Interviewer: One isoleucine on the target, a VRR-NUC domain-containing protein, has both helices of a 65-residue minibinder gathered around it.

The target sequence is MEPLLYKKLLRACPKPKFHWQRHEDKLASGIADCSYASQKVCGWVELKTYDSWPRKAEDPMNFSDLQPEQRNWLVARGRACGRVYLLLQVKDDWLLLHWTSVRLLGSLTKRQLFIHARLSGKGPIDKVMADVLVEEA

The binder starts as MSEEEEIARLKREFRRRMRPWLEAYLEALARGDYEEADRRYAEYLREFHRMIRELERELEEEEKQ

Computed backbone of the complex, before any changes:
């Protein structure tokens, strides 16, 4: 659970235009941390927060708490509906990653993650996030 | 060129070059051809790494000029 990152996301995509729901699953579903509905579309966001980037720029970012079940769920849901993302926060950096890259997480460097990200920034999440989350998948 | 400008340029070019690979995968999914979709996804993942490294190398070569 990433409560601070969730609050940042809600500030960028606020109620009532967005309806957000947190999901808790006790056992094995791998379901994304939250889902949203806005402007007649729905989507899912997995939240991951880490304290630091790898010390060496050439080292891949390790997603140590992104379990196989979570990866499988994100890919399966993305194949079916398209609006599935992972929102990554590392220190003050945030990156919105599309489900199609979930199998590559663990093999990409910081720079490569920024090149791939649908949207990224530092500090507060840009209000443009509200537009990106409702675009055609 | 600033780092932000480099990333924005690499991002645009990466998306452009990868679009055919991603579209081939998504089209196979839309047809329900799951065997083809699985093959296309594997190709997309391999091309992802190759392409992003190639773009980084091309930028480095331009900066030597």
């Amino acid at each position: 659970m990433e409560p601070l990152l969730y609050k940042k996301l809600l500030r960028a995509c606020p109620k009532p235009k967005f309806h957000w729901q947190r999901h808790e699953d006790k056992l094995a579903s791998g379901i994304a941390d939250c889902s949203y509905a806005s402007q007649k579309v729905c989507g899912w966001v997995e939240l991951k927060t880490y304290d630091s980037w790898p010390r060496k720029a050439e080292d891949p970012m390790n997603f140590s708490d992104l379990q196989p079940e979570q990866r499988n769920w994100l890919v399966a849901r993305g194949r079916a509906c398209g609006r599935v993302y992972l929102l990554l926060q590392v220190k003050d950096d945030w990156l919105l990653l599309h489900w199609t890259s979930v199998r590559l997480l663990g093999s990409l460097t910081k720079r490569q993650l920024f090149i791939h990200a649908r949207l990224s920034g530092k500090g507060p999440i840009d209000k443009v996030m509200a537009d990106v989350l409702v675009e055609e998948a | 060129m600033s780092e932000e400008e480099e990333i924005a340029r690499l991002k645009r070019e990466f998306r452009r070059r990868m679009r055919p690979w991603l579209e081939a995968y998504l089209e196979a999914l839309a047809r329900g051809d799951y065997e083809e979709a699985d093959r296309r996804y594997a190709e997309y993942l391999r091309e992802f790494h190759r392409m992003i490294r190639e773009l980084e190398r091309e930028l480095e070569e331009e900066e030597k000029q």

What surrounds that isoleucine?

Designer: It is I115, in a mostly helical surface with hydrophobic residues such as W99, L104 and F114, bordered by R79, R111 and R118. Every residue we discuss above position 65 is the target's, and the rest are the binder's. All structures and binding effects here are inferred by computation, not observed. Each variant is compared with its parent, the best design so far.

Interviewer: What does E47Q/L59V do?

Designer: It is predicted to improve binding and becomes the parent. Both mutations lie in helix 2, where position 47 has no steady target contact and 59 only grazes R111, before and after. Elsewhere, K11 gains a hydrogen bond to S120 and F14 settles against H116, so any benefit seems indirect.

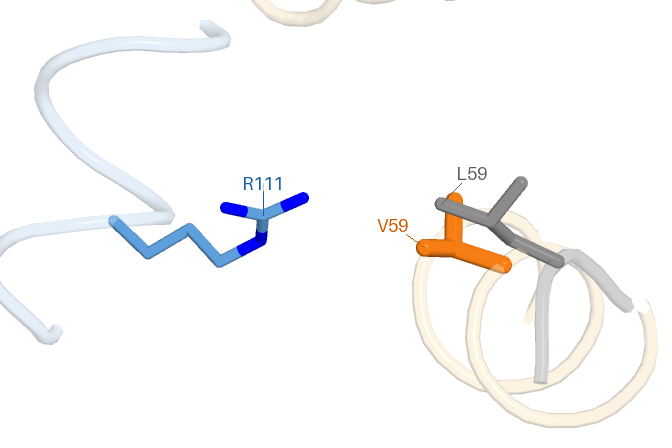
L59V beside the target's R111, with the old side chain gray, the new one orange and target residues blue. Only one of the repeated predictions is pictured each time, with dashes for its possible hydrogen bonds; the text follows the consensus of the predictions, so the two can differ.

Interviewer: And L10M/F48Y?

Designer: The calculation strongly disfavors it. In helix 1, M10 rests on I115 as leucine does. In helix 2, Y48 keeps phenylalanine's contacts with L104, L108 and H116, loses S101 and hydrogen-bonds to H116. The K11–S120, F14–H116 and Y44–T100 contacts disappear. A hydroxyl may sit poorly among those leucines, though M10 could also contribute.

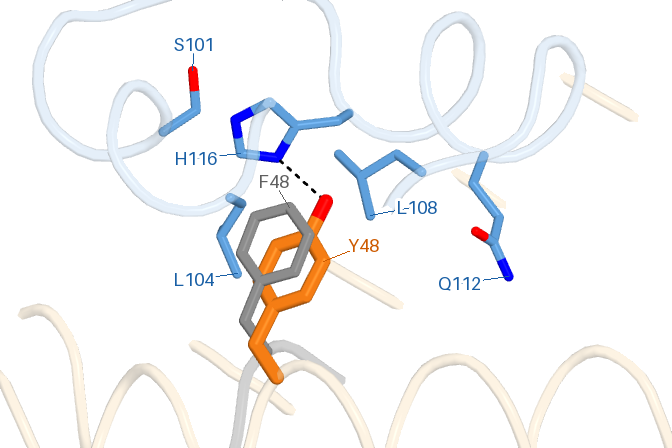
F48Y among the target's L104, L108 and H116.

Interviewer: What about L45V/I52L?

Designer: This scores above the parent and replaces it. V45 still touches L104, and L52 still lies against Q112 and I115. L29 picks up W99, while H49 lets go of L104 and S107, and Y44 of T100. The reshaped hydrophobic side chains may seat helix 2 better, but the contacts offer no clear explanation.

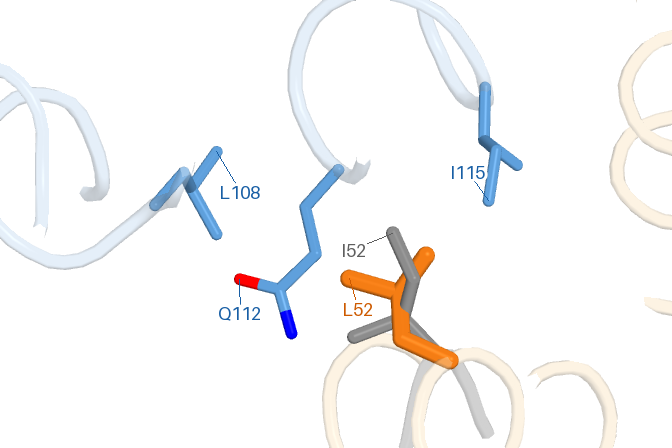
I52L near the target's L108, Q112 and I115.

Interviewer: How does R15Y/L22E fare in helix 1?

Designer: It is much less likely to bind, by the model. That is despite Y15 removing a positive charge near R118 and bonding to the H116 backbone, and E22 forming a salt bridge with R118. Position 22 gives up its packing on T100, and the K11–S120, L29–W99 and Y41–T100 contacts go, although others form. The new polar pairings may not repay that rearrangement.

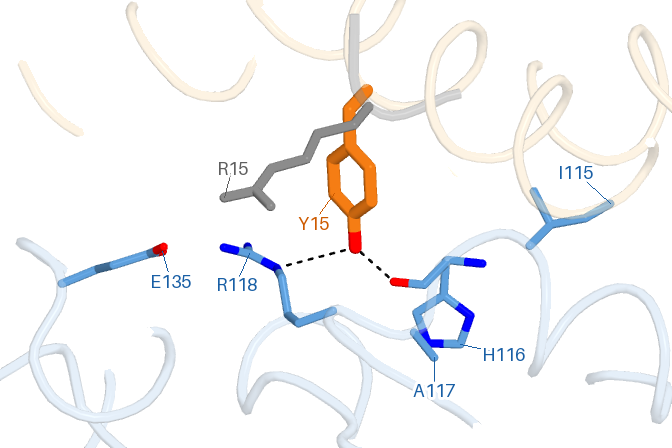
R15Y beside the target's H116, A117 and R118.

Interviewer: And R15Y/E56Q?

Designer: That scores far below the parent. R15's contact with R118 and E56's hydrogen bond to Q112 give way to a complex too uncertain to read. Tyrosine at 15 is common to this variant and the previous one, which makes it a suspect without isolating it.

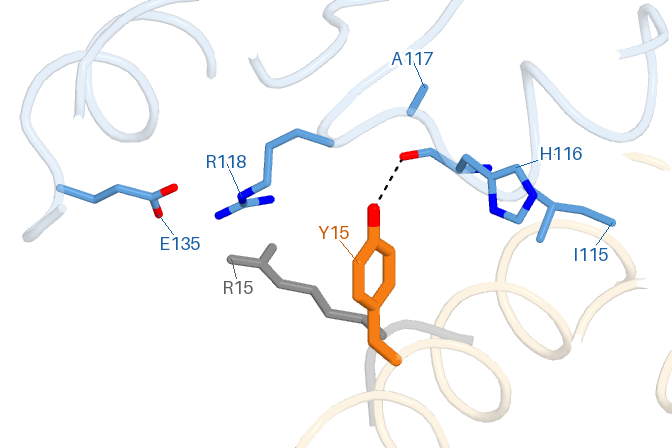
R15Y with the target's stretch from I115 to R118.

Interviewer: What happens with E56A/V59P?

Designer: It scores about level with the parent, which stays. Alanine cannot keep the side-chain bond to Q112, but it nestles against R111 and forms a backbone hydrogen bond there. P59 loses only a glancing contact. The end of helix 2 seems tolerant, and glutamate at 56 looks dispensable.

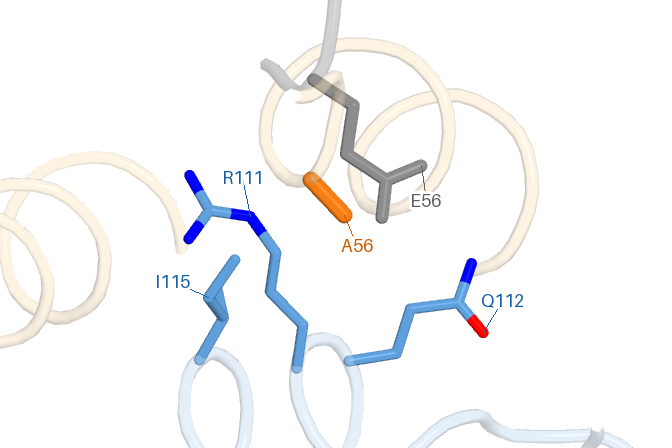
E56A near the target's R111, Q112 and I115.

Interviewer: What is the prediction for E6Y/L26D?

Designer: It is predicted to impair binding severely, and no reliable arrangement emerges. Tyrosine cannot replace E6's salt bridge to R111. L26 only brushes W99 and A137, but aspartate is a poor helix former and could unsettle the binder itself. Either mutation might be responsible.

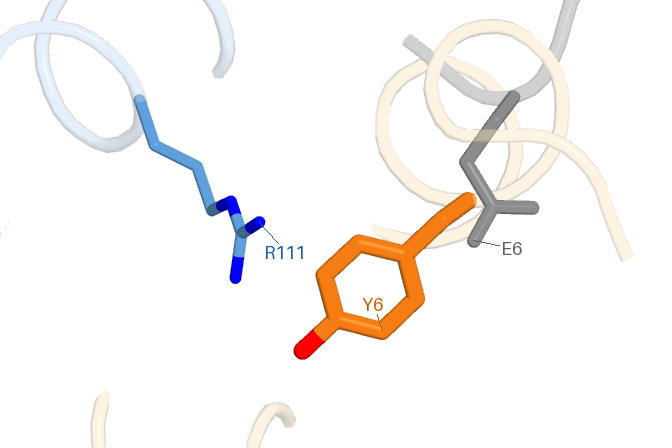
E6Y beside the target's R111.

Interviewer: And D38S/L55I, in helix 2?

Designer: The calculation disfavors this pair heavily and cannot place the binder with confidence. Serine removes the charge that pairs D38 with R79, and may be too short to reach it. L55 hardly meets I115, though isoleucine's branching near the backbone could disturb the helix.

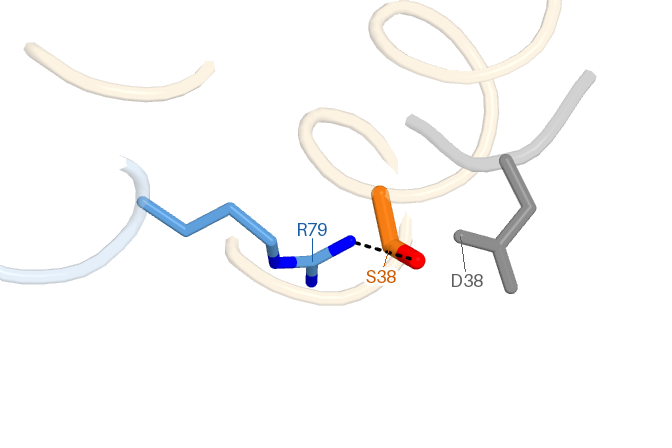
D38S beside the target's R79.

Interviewer: Where does K11I/Y44L land?

Designer: Far below the parent, with no trustworthy binding geometry. K11 hydrogen-bonds to S120 and to the backbone of F114 and A117, which an isoleucine side chain cannot do. Since Y44 only skims T100, I suspect position 11, although Y44 could also support the binder's fold.

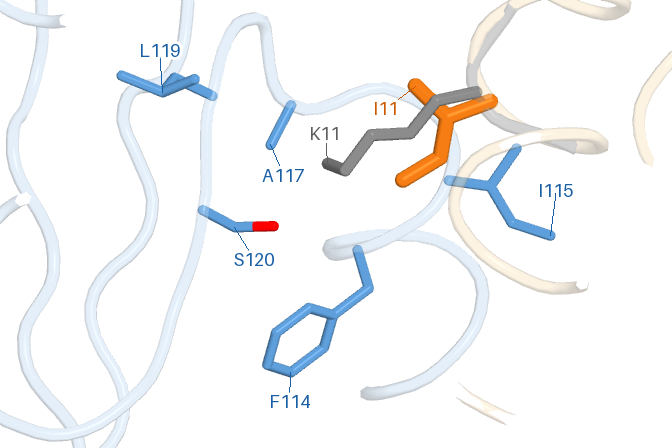
K11I, with the variant laid onto the parent's pose, near the target's F114, A117 and S120.

Interviewer: What about R15F/F48Y?

Designer: By the model, it is far less likely to bind, and its placement is uncertain. The parent has R15 against R118 and F48 against L104, L108 and H116. Both mutations echo earlier losses, an aromatic ring at 15 and a hydroxyl at 48, but their effects cannot be separated.

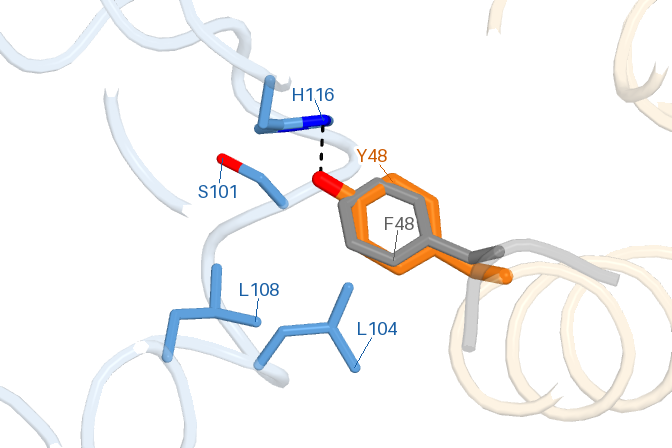
F48Y with the target's S101, L104, L108 and H116.

Interviewer: How does K11N/R15H come out?

Designer: The calculation favors it, so it becomes the parent. N11 keeps lysine's bonds to the F114 and A117 backbone, adds that of I115 and drops S120. H15 leaves the like-charged R118, leans on H116 and bonds to the backbone of H116 and A117. A target helix ends here, and such ends expose carbonyl oxygens. Compact hydrogen-bond donors plausibly suit them, with the credit shared between the mutations.

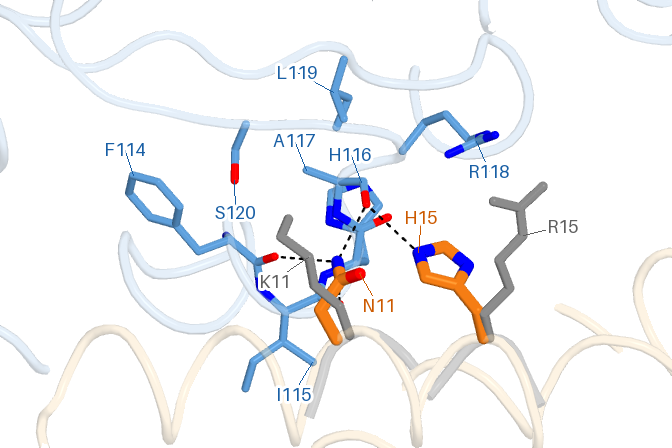
K11N/R15H along the target's stretch from F114 to S120.

Interviewer: And L10K/N11T?

Designer: This is predicted to impair binding sharply, leaving no dependable model of the complex. Lysine puts a charge where L10 covers I115, with the positive R111 nearby. Threonine is shorter than asparagine and lacks its amide, so it probably cannot make the same backbone bonds.

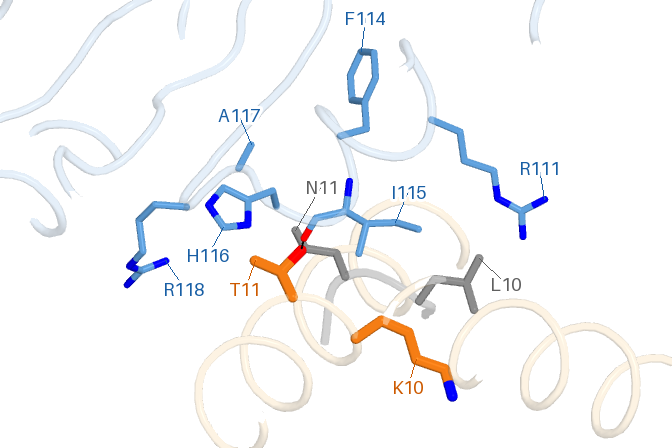
L10K/N11T near the target's R111, F114, I115 and A117.

Interviewer: What does H15Y/Y34E give?

Designer: It scores below the parent. Y15 touches H116, A117 and R118, and trades histidine's backbone bond to A117 for one to R118. In helix 2, E34 turns a faint contact with R79 into a salt bridge, but D38 loses its own, so the bridge merely changes hands. Every variant with tyrosine at 15 has lost ground, though always with a second mutation.

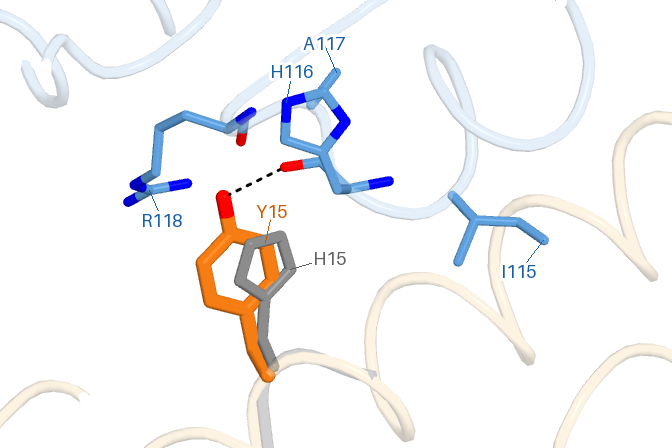
H15Y against the target's H116, A117 and R118.

Interviewer: And Y25Q/L26W, in helix 1?

Designer: It is strongly disfavored by the calculation. Y25 bonds to R79 and lies across W99 and T100, whereas glutamine retains only W99. W26 reaches C81, G82 and A137, and new contacts form elsewhere, but L22 leaves T100 and L29 leaves W99. The extra reach apparently fails to make up for the disrupted packing.

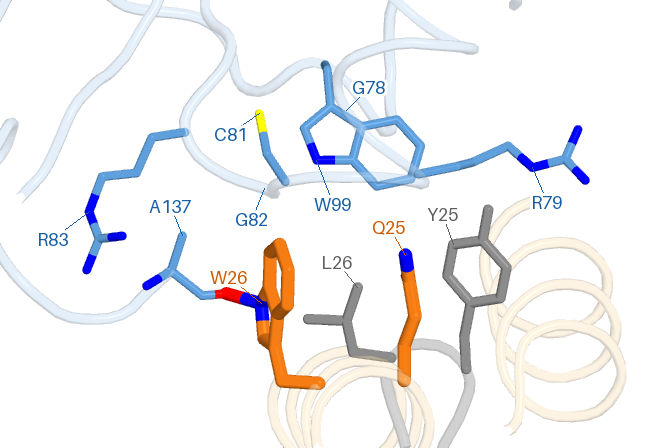
Y25Q/L26W near the target's R79, C81, G82, W99 and A137.

Interviewer: What about N11K/H15E?

Designer: That variant is much less likely to bind, by the model. K11 recovers its bonds to F114 and A117 but lacks asparagine's bond to I115. E15 holds no steady contact, even with R118 nearby, and Y25 loses its bond to R79. Glutamate cannot donate hydrogen bonds to carbonyls, so reversing the original charge seems no substitute for histidine.

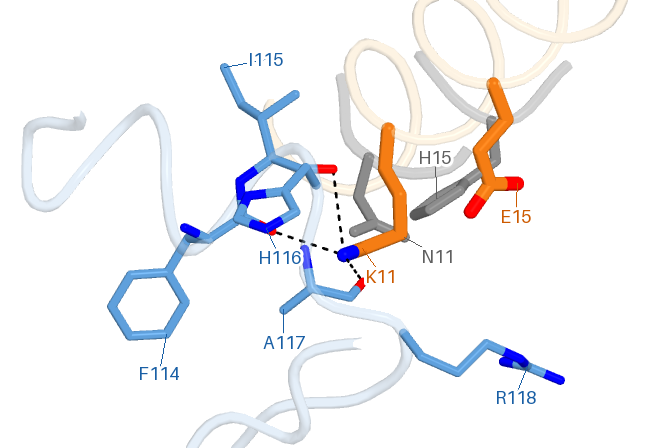
N11K/H15E along the target's stretch from F114 to R118.

Interviewer: And E4P/D38N?

Designer: Predicted binding is essentially unchanged, and the parent stays. P4, at the start of helix 1, gives up a marginal touch on K122, and L22 slips off T100. N38 replaces the R79 salt bridge with a hydrogen bond. Set beside the serine variant, this suggests that reaching R79 may matter more than carrying a charge.

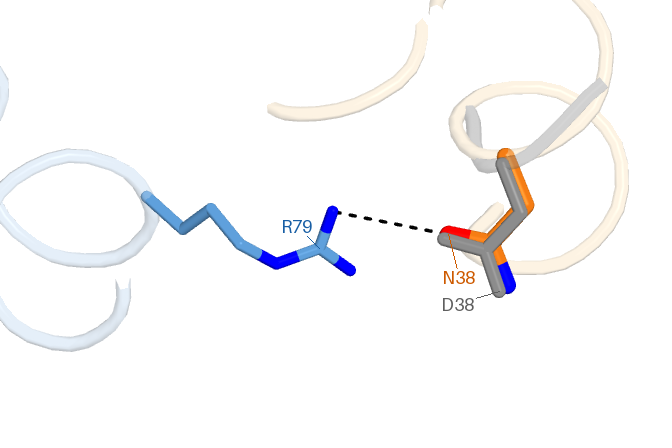
D38N beside the target's R79.

Interviewer: Which design is best overall?

Designer: The one carrying K11N/R15H/L45V/E47Q/I52L/L59V. It scores far above the start and has a confidently predicted interface.

Its sequence is MSEEEEIARLNREFHRRMRPWLEAYLEALARGDYEEADRRYAEYVRQFHRMLRELEREVEEEEKQ

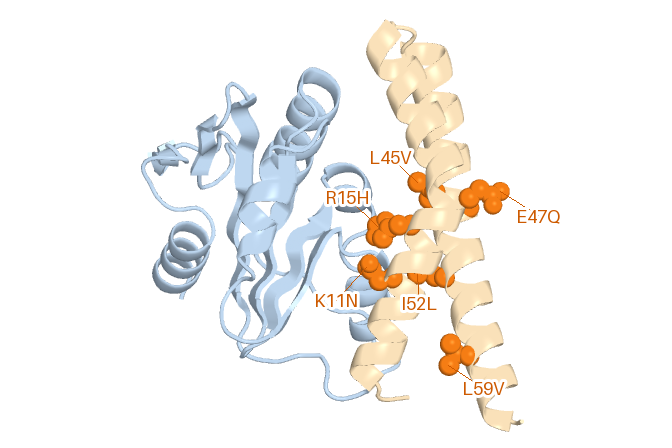
The final complex, with the target pale blue, the binder pale orange and side chains that differ from the start as orange spheres.

Interviewer: So what does this target want from a binder?

Designer: The predictions favor hydrophobic cover for I115 from L10, F14 and L52, with V45 on L104 and F48 against L104, L108 and H116. They favor compact donors, N11 and H15, facing the backbone from F114 to A117. Around W99 and T100, the best design keeps L22, Y25, L29 and Y41. At the edges, E6 pairs with R111, and aspartate or asparagine at 38 meets R79.

Because the mutations come in pairs, the cautions are inferences. The predictions argue against charge at 10 or 22, isoleucine or threonine at 11, tyrosine, phenylalanine or glutamate at 15, and tyrosine at 48. They also discourage giving up E6 or Y25, putting aspartate or tryptophan at 26, or shortening 38 to serine. Above all, they favor preserving the hydrophobic packing and backbone hydrogen bonds over adding contacts at their expense.